# Side-chain replacements in a nanobody against a histidine kinase domain

A helical surface that mixes nonpolar and polar side chains poses a chemical problem: a binder must cover the greasy parts without stranding polar groups away from water. The target here was such a surface, on a signal transduction histidine kinase dimerisation/phosphoacceptor domain-containing protein from Bacteriovoracaceae. All structures and binding effects below were computed, and none were measured.

Target sequence: MSEEELKTLALEERTFLHDMSNHIVVAHGMATFALKVIKTNPNVDVKEVERLEKSISAINKMTELIQERRLLLHERS

Starting nanobody (VHH): QVQLVESGGGLVQPGGSLRLSCAASGFTFSNFDMYWVRQAPGKGPEWLSHMNKDGSEIKYTDSVKGRFTISRDNAKNTLYLQMNSLKPDDTAVYYCVAQNIDGKPLLYWGQGTQVTVSS

The predicted pose of the binder on its target:
């Protein structure tokens, strides 16, 4: 693989990780705002709150995976 | 605790400019990536811009590229969004978002500031 091909692949990977992060930020915001609203309702089912909290936890895990991949990409560049 | 406080919103005519600020406290600002996100009435949130912790990587969504400029002052713990050539479609609540890069990758949201561009 040529030096130019390696630079192109690295740029594409950085772009992909950036696009993923942007979508994850939006998903995190939607879940967080929904959770705030649901928590103001005293009649809400506790299981629905748990489902949203678990969704936010999973989104945070996706952020961890992206961060690990970005660090690996920097070490090899 | 972690606080992000946006300011600088308001009513502006099409073609006008506004500068938004986001004052951060309760964390080491220089270790965080920062985002601007907006939510227009009746729409889902839209990612606008991202800046990494040292300002070396900056990205914009296409609809604001060339009109909006993200910047940060790590000494003042403040993020900025300079908005020029504003359009009615830019009417939204604008949020700053902080993401920890050096620890748990938690996301923190401000309360938002309203920007209204009258047609």
């Amino acid at each position: 693989m040529s030096e130019e091909e390696l630079k192109t692949l690295a740029l594409e990977e950085r772009t992909f990780l950036h696009d993923m992060s942007n979508h994850i930020v939006v998903a995190h915001g939607m879940a967080t705002f929904a959770l705030k609203v649901i928590k103001t309702n005293p009649n809400v089912d506790v299981k629905e709150v748990e489902r949203l909290e678990k969704s936010i936890s999973a989104i945070n895990k996706m952020t961890e995976l992206i961060q690990e991949r970005r660090l690996l990409l920097h070490e090899r560049s | 605790q972690v606080q992000l406080v946006e300011s600088g919103g308001g009513l502006v005519q099409p073609g006008g400019s506004l500068r938004l600020s986001c004052a951060a406290s309760g964390f080491t600002f220089s270790n965080f990536d920062m985002y601007w996100v907006r939510q227009a009435p009746g729409k889902g949130p839209e990612w606008l811009s991202h800046m990494n912790k040292d300002g070396s990587e900056i990205k914009y969504t296409d609809s604001v590229k060339g009109r909006f400029t993200i910047s940060r002052d790590n000494a003042k713990n403040t993020l900025y969004l300079q908005m020029n050539s504003l359009k009615p479609d830019d009417t939204a609540v604008y949020y700053c978002v902080a993401q920890n890069i050096d620890g748990k990758p938690l996301l923190y949201w401000g309360q938002g500031t309203q920007v209204t561009v009258s047609s």

Residues are numbered sequentially along each chain, rather than by an antibody convention. Target V25, V26, M30 and F33 formed a nonpolar patch, with polar residues such as H18, S21, N22, H28, T63, E64 and Q67 around it. Every replacement was made in the binder, and each candidate was compared with the working design, the best up to that point.

## 1. Y35R + I101L + L107T

Binder Y35 (CDR1) lay against target V25. In CDR3, the backbone of I101 hydrogen-bonded to target Q67, and L107 touched target V25 and H28. The candidate ranked better and became the working design.

R35 kept the V25 contact and added hydrogen bonds to target S21 and N22, while L101 rested on Q67 and T107 on H28. Binder W109 reached target V26. Binder D33 lost its salt bridge to target R70, and W47 and W109 lost hydrogen bonds to target N22 and H28. Arginine's new bonds may have compensated, but no replacement could be credited individually.

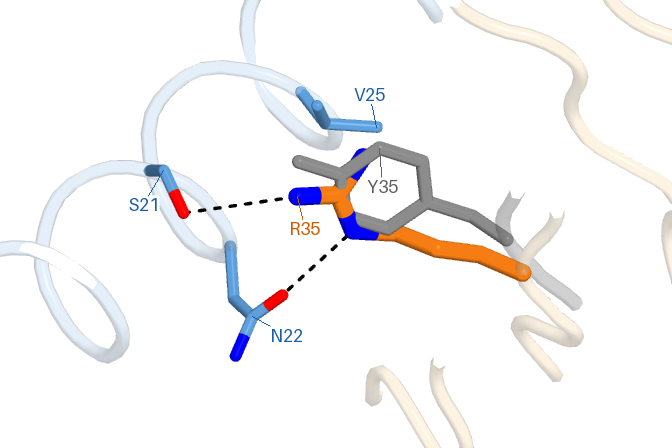
Y35R beside target S21, N22 and V25, with the old side chain gray, the new one orange and target residues blue. Each close-up shows one of several predicted models, with close polar atoms joined by dashes; the text counts only contacts that most of the models share.

## 2. T107N

Binder T107 sat against target H28. Asparagine there was predicted to destabilize the complex, and threonine stayed. N107 still touched H28, and binder V37 reached target V26, so the contacts did not explain the decline.

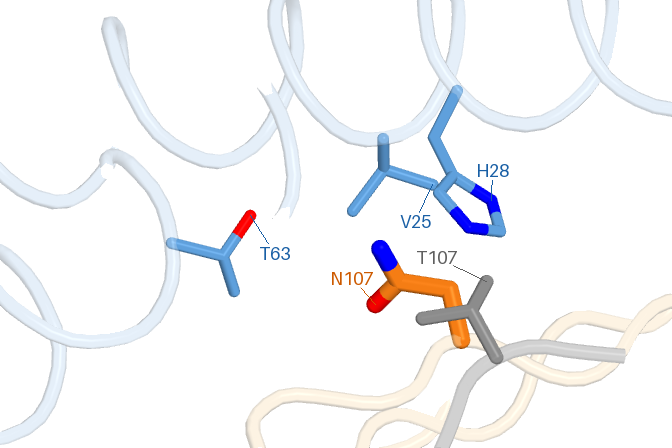
T107N with target V25, H28 and T63.

## 3. R35L

Binder R35 hydrogen-bonded to target S21 and N22 and leaned on V25. Predicted affinity was lower with leucine, which was discarded. L35 touched N22 and V25, but its side chain could not hydrogen-bond, a likely cost. Binder Q99 picked up a bond to S21, while P105 lost contact with target T63 and E64, and W47 with H18.

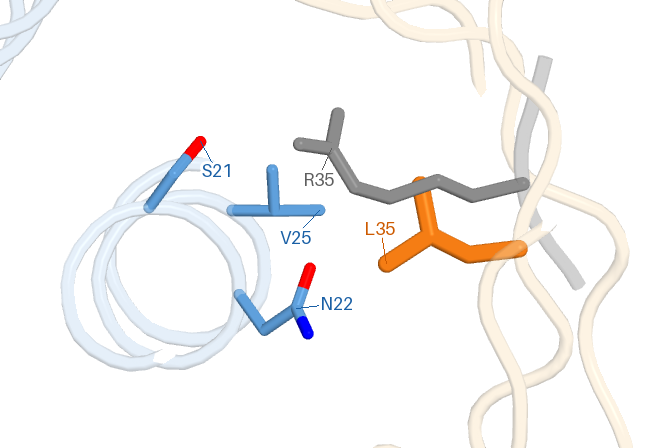
R35L with target S21, N22 and V25.

## 4. P105I

In CDR3, binder P105 rested on target T63 and E64. Isoleucine was predicted to stabilize the complex and was carried forward. I105 had the same partners. Its branched chain may have covered the threonine methyl and the aliphatic part of the glutamate more closely.

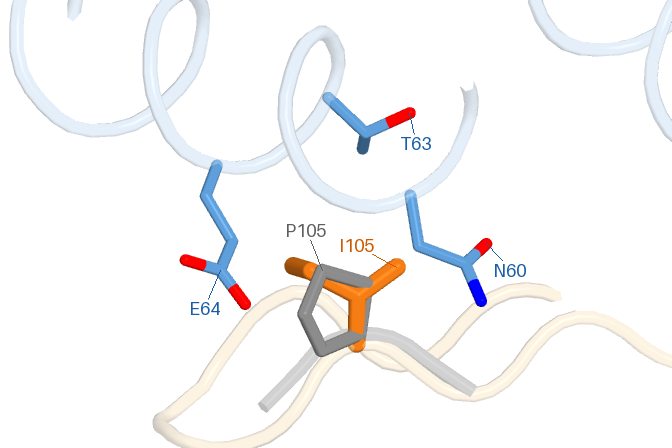
P105I with target N60, T63 and E64.

## 5. T107L

This candidate restored leucine in place of binder T107, the neighbor of target H28. It ranked worse and was dropped. L107 touched both V25 and H28, but binder R35 lost its bond to target S21. The larger side chain may have disturbed the arginine, which also lay on V25.

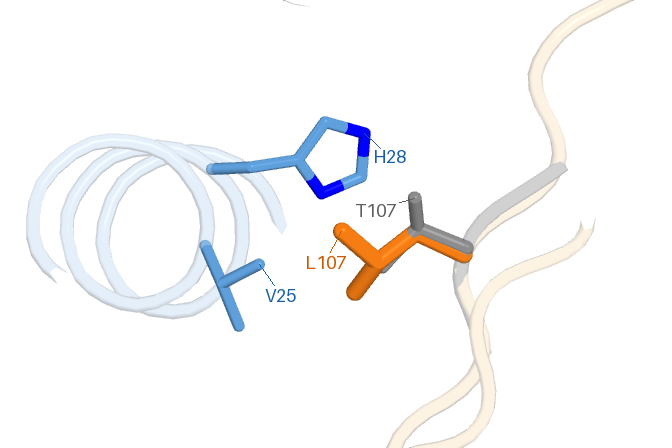
T107L with target V25 and H28.

## 6. T107Y

Tyrosine was next tried for binder T107, against target H28. The replacement was predicted to be harmful, so T107 remained. Y107 spanned target V25, H28 and T63 and hydrogen-bonded to T63. However, binder R35 again lost its S21 bond and L101 left target Q67, suggesting that the ring made its contacts at its neighbors' expense.

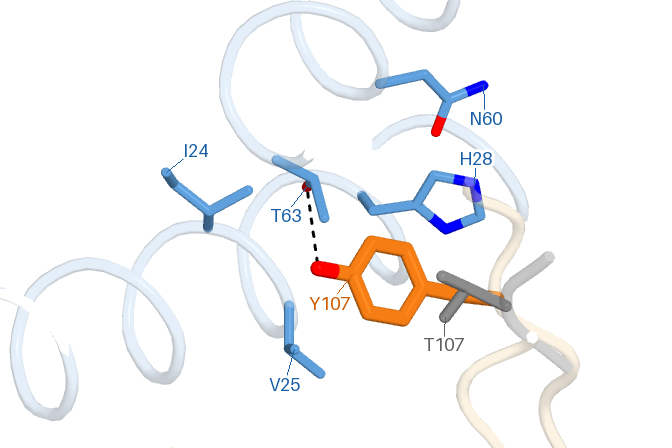
T107Y with target I24, V25, H28, N60 and T63.

## 7. I105F

Binder I105, on target T63 and E64, was exchanged for phenylalanine. Predicted affinity was far lower, and isoleucine was kept. F105 touched the same residues, but the bond from binder R35 to target S21 disappeared. A rigid ring may have fitted poorly enough to shift the interface.

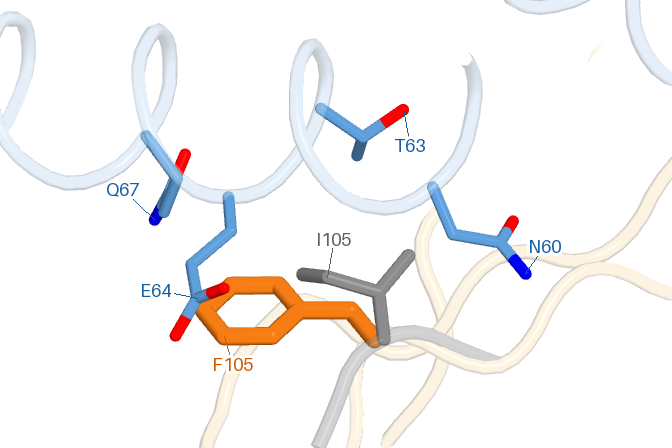
I105F with target N60, T63, E64 and Q67.

## 8. L101F

Binder L101 lay along target Q67. The phenylalanine candidate ranked worse and was set aside. F101 still met Q67, and binder V97 gained contact with target V25, leaving no evident cause for the decline.

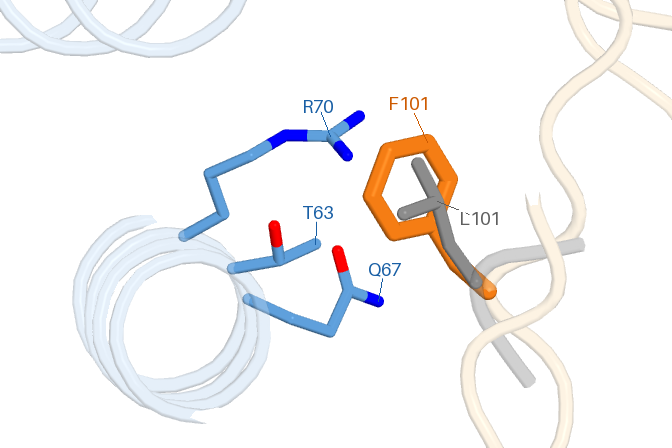
L101F with target T63, Q67 and R70.

## 9. K59W

In CDR2, binder K59 touched target H18. Tryptophan was predicted to be helpful and entered the working design. W59 also lay on H18, while binder H50 no longer packed against that residue. A broad indole plausibly offered the histidine ring a better surface than a flexible, charged lysine did.

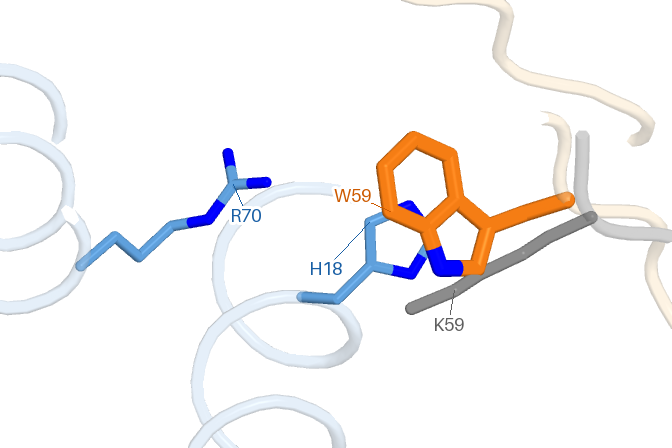
K59W with target H18 and R70.

## 10. L101V + I105F + T107I

These CDR3 positions contacted target Q67 (L101), T63 and E64 (I105), and H28 (T107). The combination was predicted to destabilize the complex greatly and was not adopted. V101 and I107 kept their partners, whereas F105 touched E64 and Q67 but no longer T63. I105F alone had carried a large predicted penalty, making it a likely contributor.

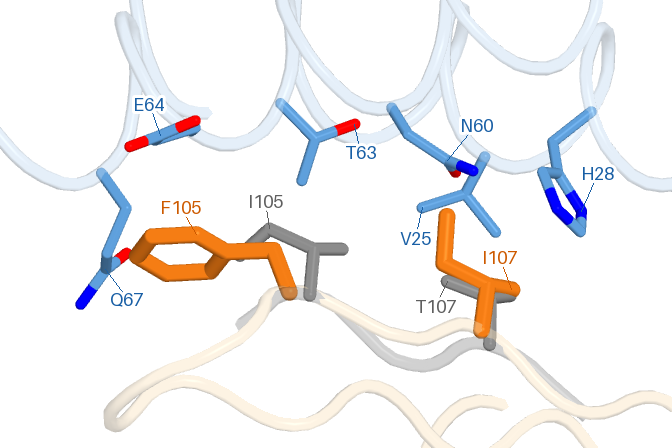
I105F and T107I with target V25, H28, N60, T63, E64 and Q67.

## 11. I105M

Methionine replaced binder I105 over target T63 and E64. Predicted affinity was lower, and I105 stayed. M105 retained both contacts, so the difference may have lain in the cost of ordering a flexible, unbranched chain.

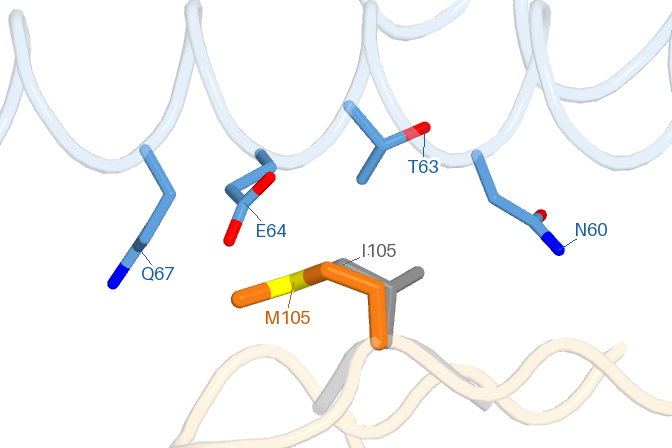
I105M with target N60, T63, E64 and Q67.

## 12. E57Y + W59A + Q99L

In CDR2, binder E57 grazed target R70 and W59 covered H18, while Q99 in CDR3 only brushed target V25 and T63. The candidate ranked far worse and was discarded. It could not be placed reliably on the target, so new contacts were unknown. Removing the indole may have mattered, but the replacements were not separated.

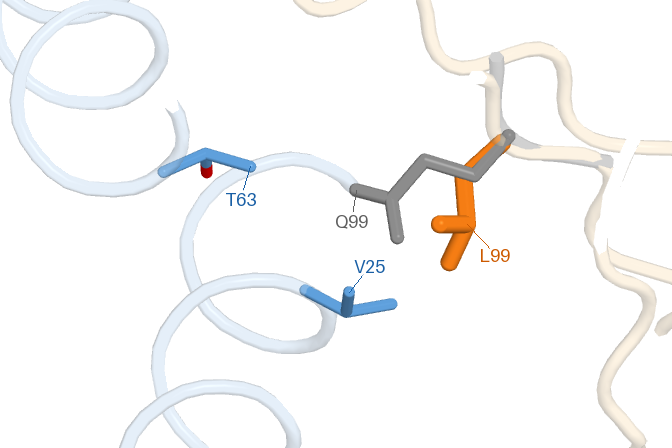
Q99L with target V25 and T63, the variant laid onto the earlier design's pose.

## 13. R35Y + L101F + I105L

Binder R35 engaged target S21, N22 and V25, L101 met Q67, and I105 met T63 and E64. Together the replacements were predicted to be very harmful, and none was kept. The binding geometry was uncertain. Loss of arginine's hydrogen bonds was one possible cause, and L101F had already ranked worse alone.

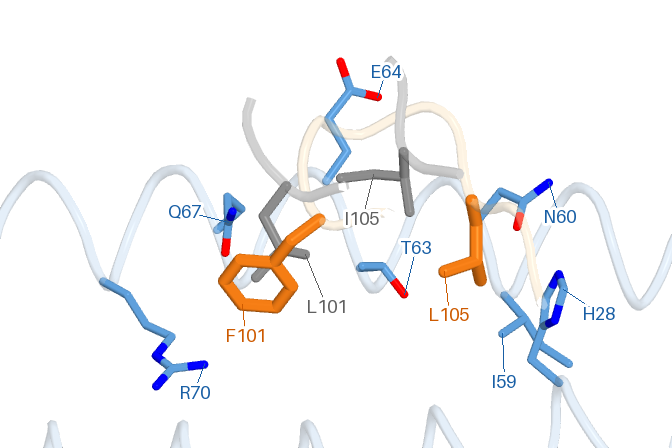
I105L and L101F with target H28, I59, N60, T63, E64, Q67 and R70.

## 14. L101F

Binder L101, still on target Q67, was again changed to phenylalanine, now with W59 present. Predicted affinity was once more lower, and leucine remained. F101 reached target T63 as well as Q67. The repeated result suggested that an aliphatic chain suited this polar spot better, although the contacts did not show why.

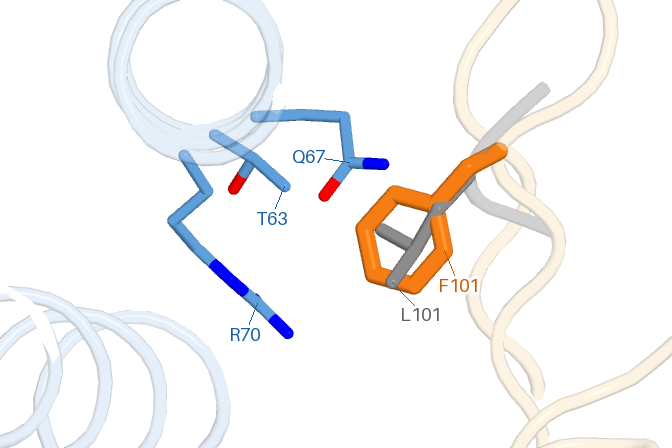
L101F with target T63, Q67 and R70.

## 15. R35S

Serine replaced binder R35, which bridged target S21 and N22 and touched V25. This was predicted to destabilize the complex severely, so arginine was retained. No dependable model of the complex emerged. Serine can hydrogen-bond, but it was probably too short to reach these partners.

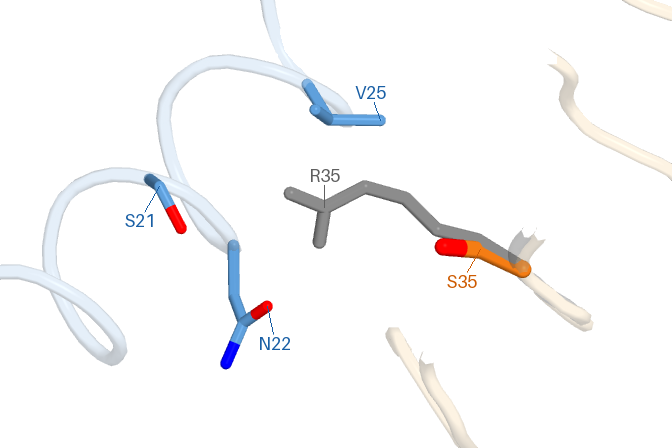
R35S with target S21, N22 and V25, the variant laid onto the earlier design's pose.

## 16. I105L

Binder I105, against target T63 and E64, was swapped for its isomer leucine. The candidate ranked worse and was dropped. L105 kept both contacts and added target N60. With size and polarity essentially unchanged, isoleucine's advantage probably came from its shape, branched next to the backbone.

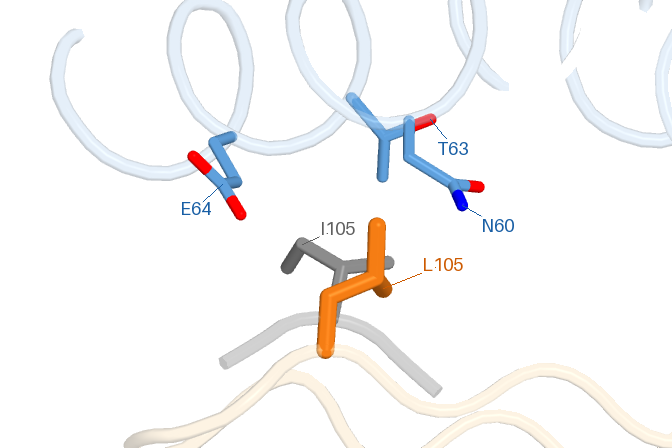
I105L with target N60, T63 and E64.

## 17. R35Y + I105V + T107Y

Binder R35 contacted target S21, N22 and V25, I105 lay on T63 and E64, and T107 adjoined H28. Predicted affinity was much lower, and the working design stood. The candidate's position on the target was unresolved. It lacked the arginine and carried a tyrosine at 107 that had already ranked worse, so valine's own effect could not be judged.

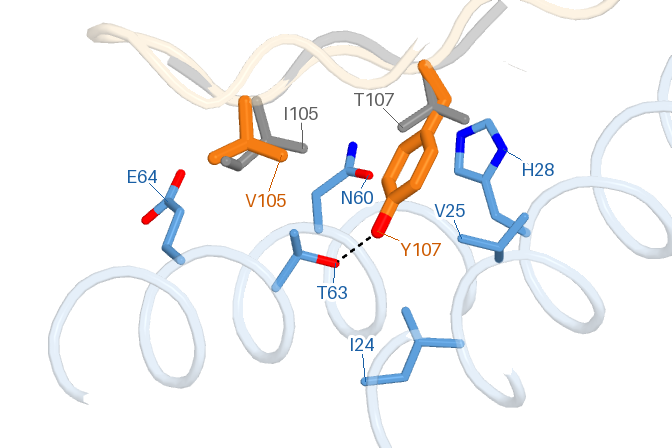
T107Y and I105V with target I24, V25, H28, N60, T63 and E64.

## 18. R35K

Lysine preserved the charge of binder R35, the partner of target S21, N22 and V25. It was predicted to be strongly harmful and was not kept. K35 touched V25 but made neither hydrogen bond, and binder H50 lost a hydrogen bond to target H18. Positive charge was apparently insufficient without the reach and multiple donors of the guanidinium group.

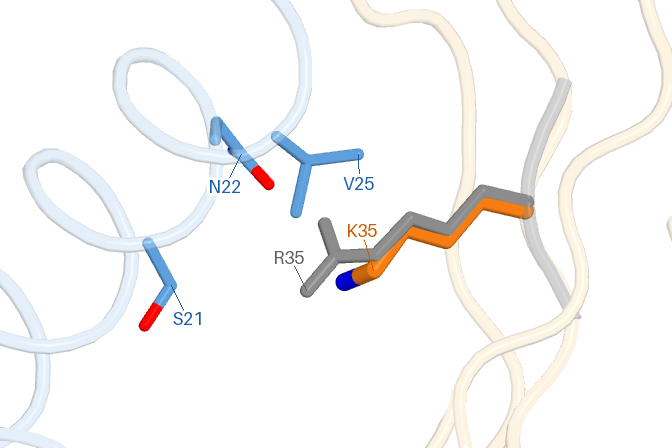
R35K with target S21, N22 and V25.

## 19. W59F

Binder W59, lying on target H18, was changed to phenylalanine. The candidate ranked worse, and tryptophan stayed. F59 still touched H18, and binder E57 gained a salt bridge to target R70. The smaller ring may have covered the histidine less well, a loss the salt bridge did not offset.

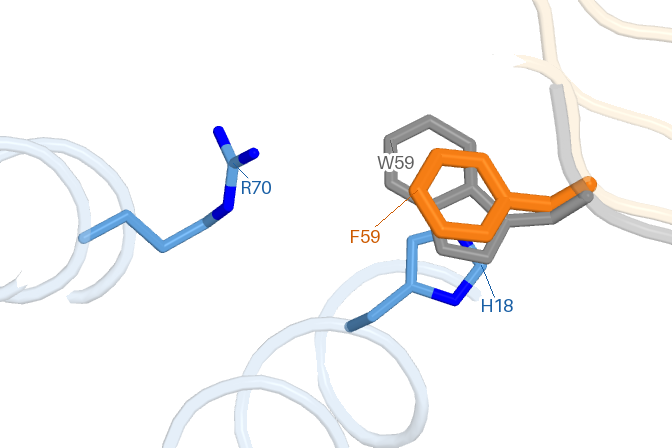
W59F with target H18 and R70.

## Final design and the target's preferences

The best design was candidate 9, carrying Y35R + K59W + I101L + P105I + L107T. It ranked far better than the starting nanobody, and its interface was predicted with confidence.

Final sequence: QVQLVESGGGLVQPGGSLRLSCAASGFTFSNFDMRWVRQAPGKGPEWLSHMNKDGSEIWYTDSVKGRFTISRDNAKNTLYLQMNSLKPDDTAVYYCVAQNLDGKILTYWGQGTQVTVSS

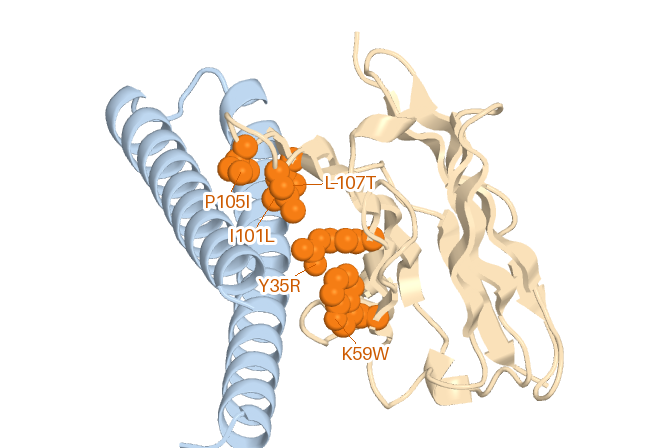
The whole final complex, with the target pale blue, the binder pale orange and side chains that differ from the start as orange spheres.

The predictions favored arginine at binder position 35, long enough to lie on target V25 and bond to S21 and N22. Near target H18, they favored a large aromatic, W59, accompanied by a hydrogen bond from binder H50. In CDR3, they preferred isoleucine at 105 on T63 and E64, leucine over phenylalanine at 101 on Q67, and compact threonine at 107 beside H28.

Unchanged framework residues carried the rest of the modelled interface, though they were never varied. Binder P45, Y95 and W109 covered the target's nonpolar patch, W109 hydrogen-bonded to H28 in the final model, and W47 lay on H18 and N22.

The predictions argued against replacing R35, even with lysine, shrinking W59, or putting aromatic rings at 101, 105 or 107. Extra contacts alone were a poor guide: they favored side chains that fitted while leaving the hydrogen bonds of R35 intact.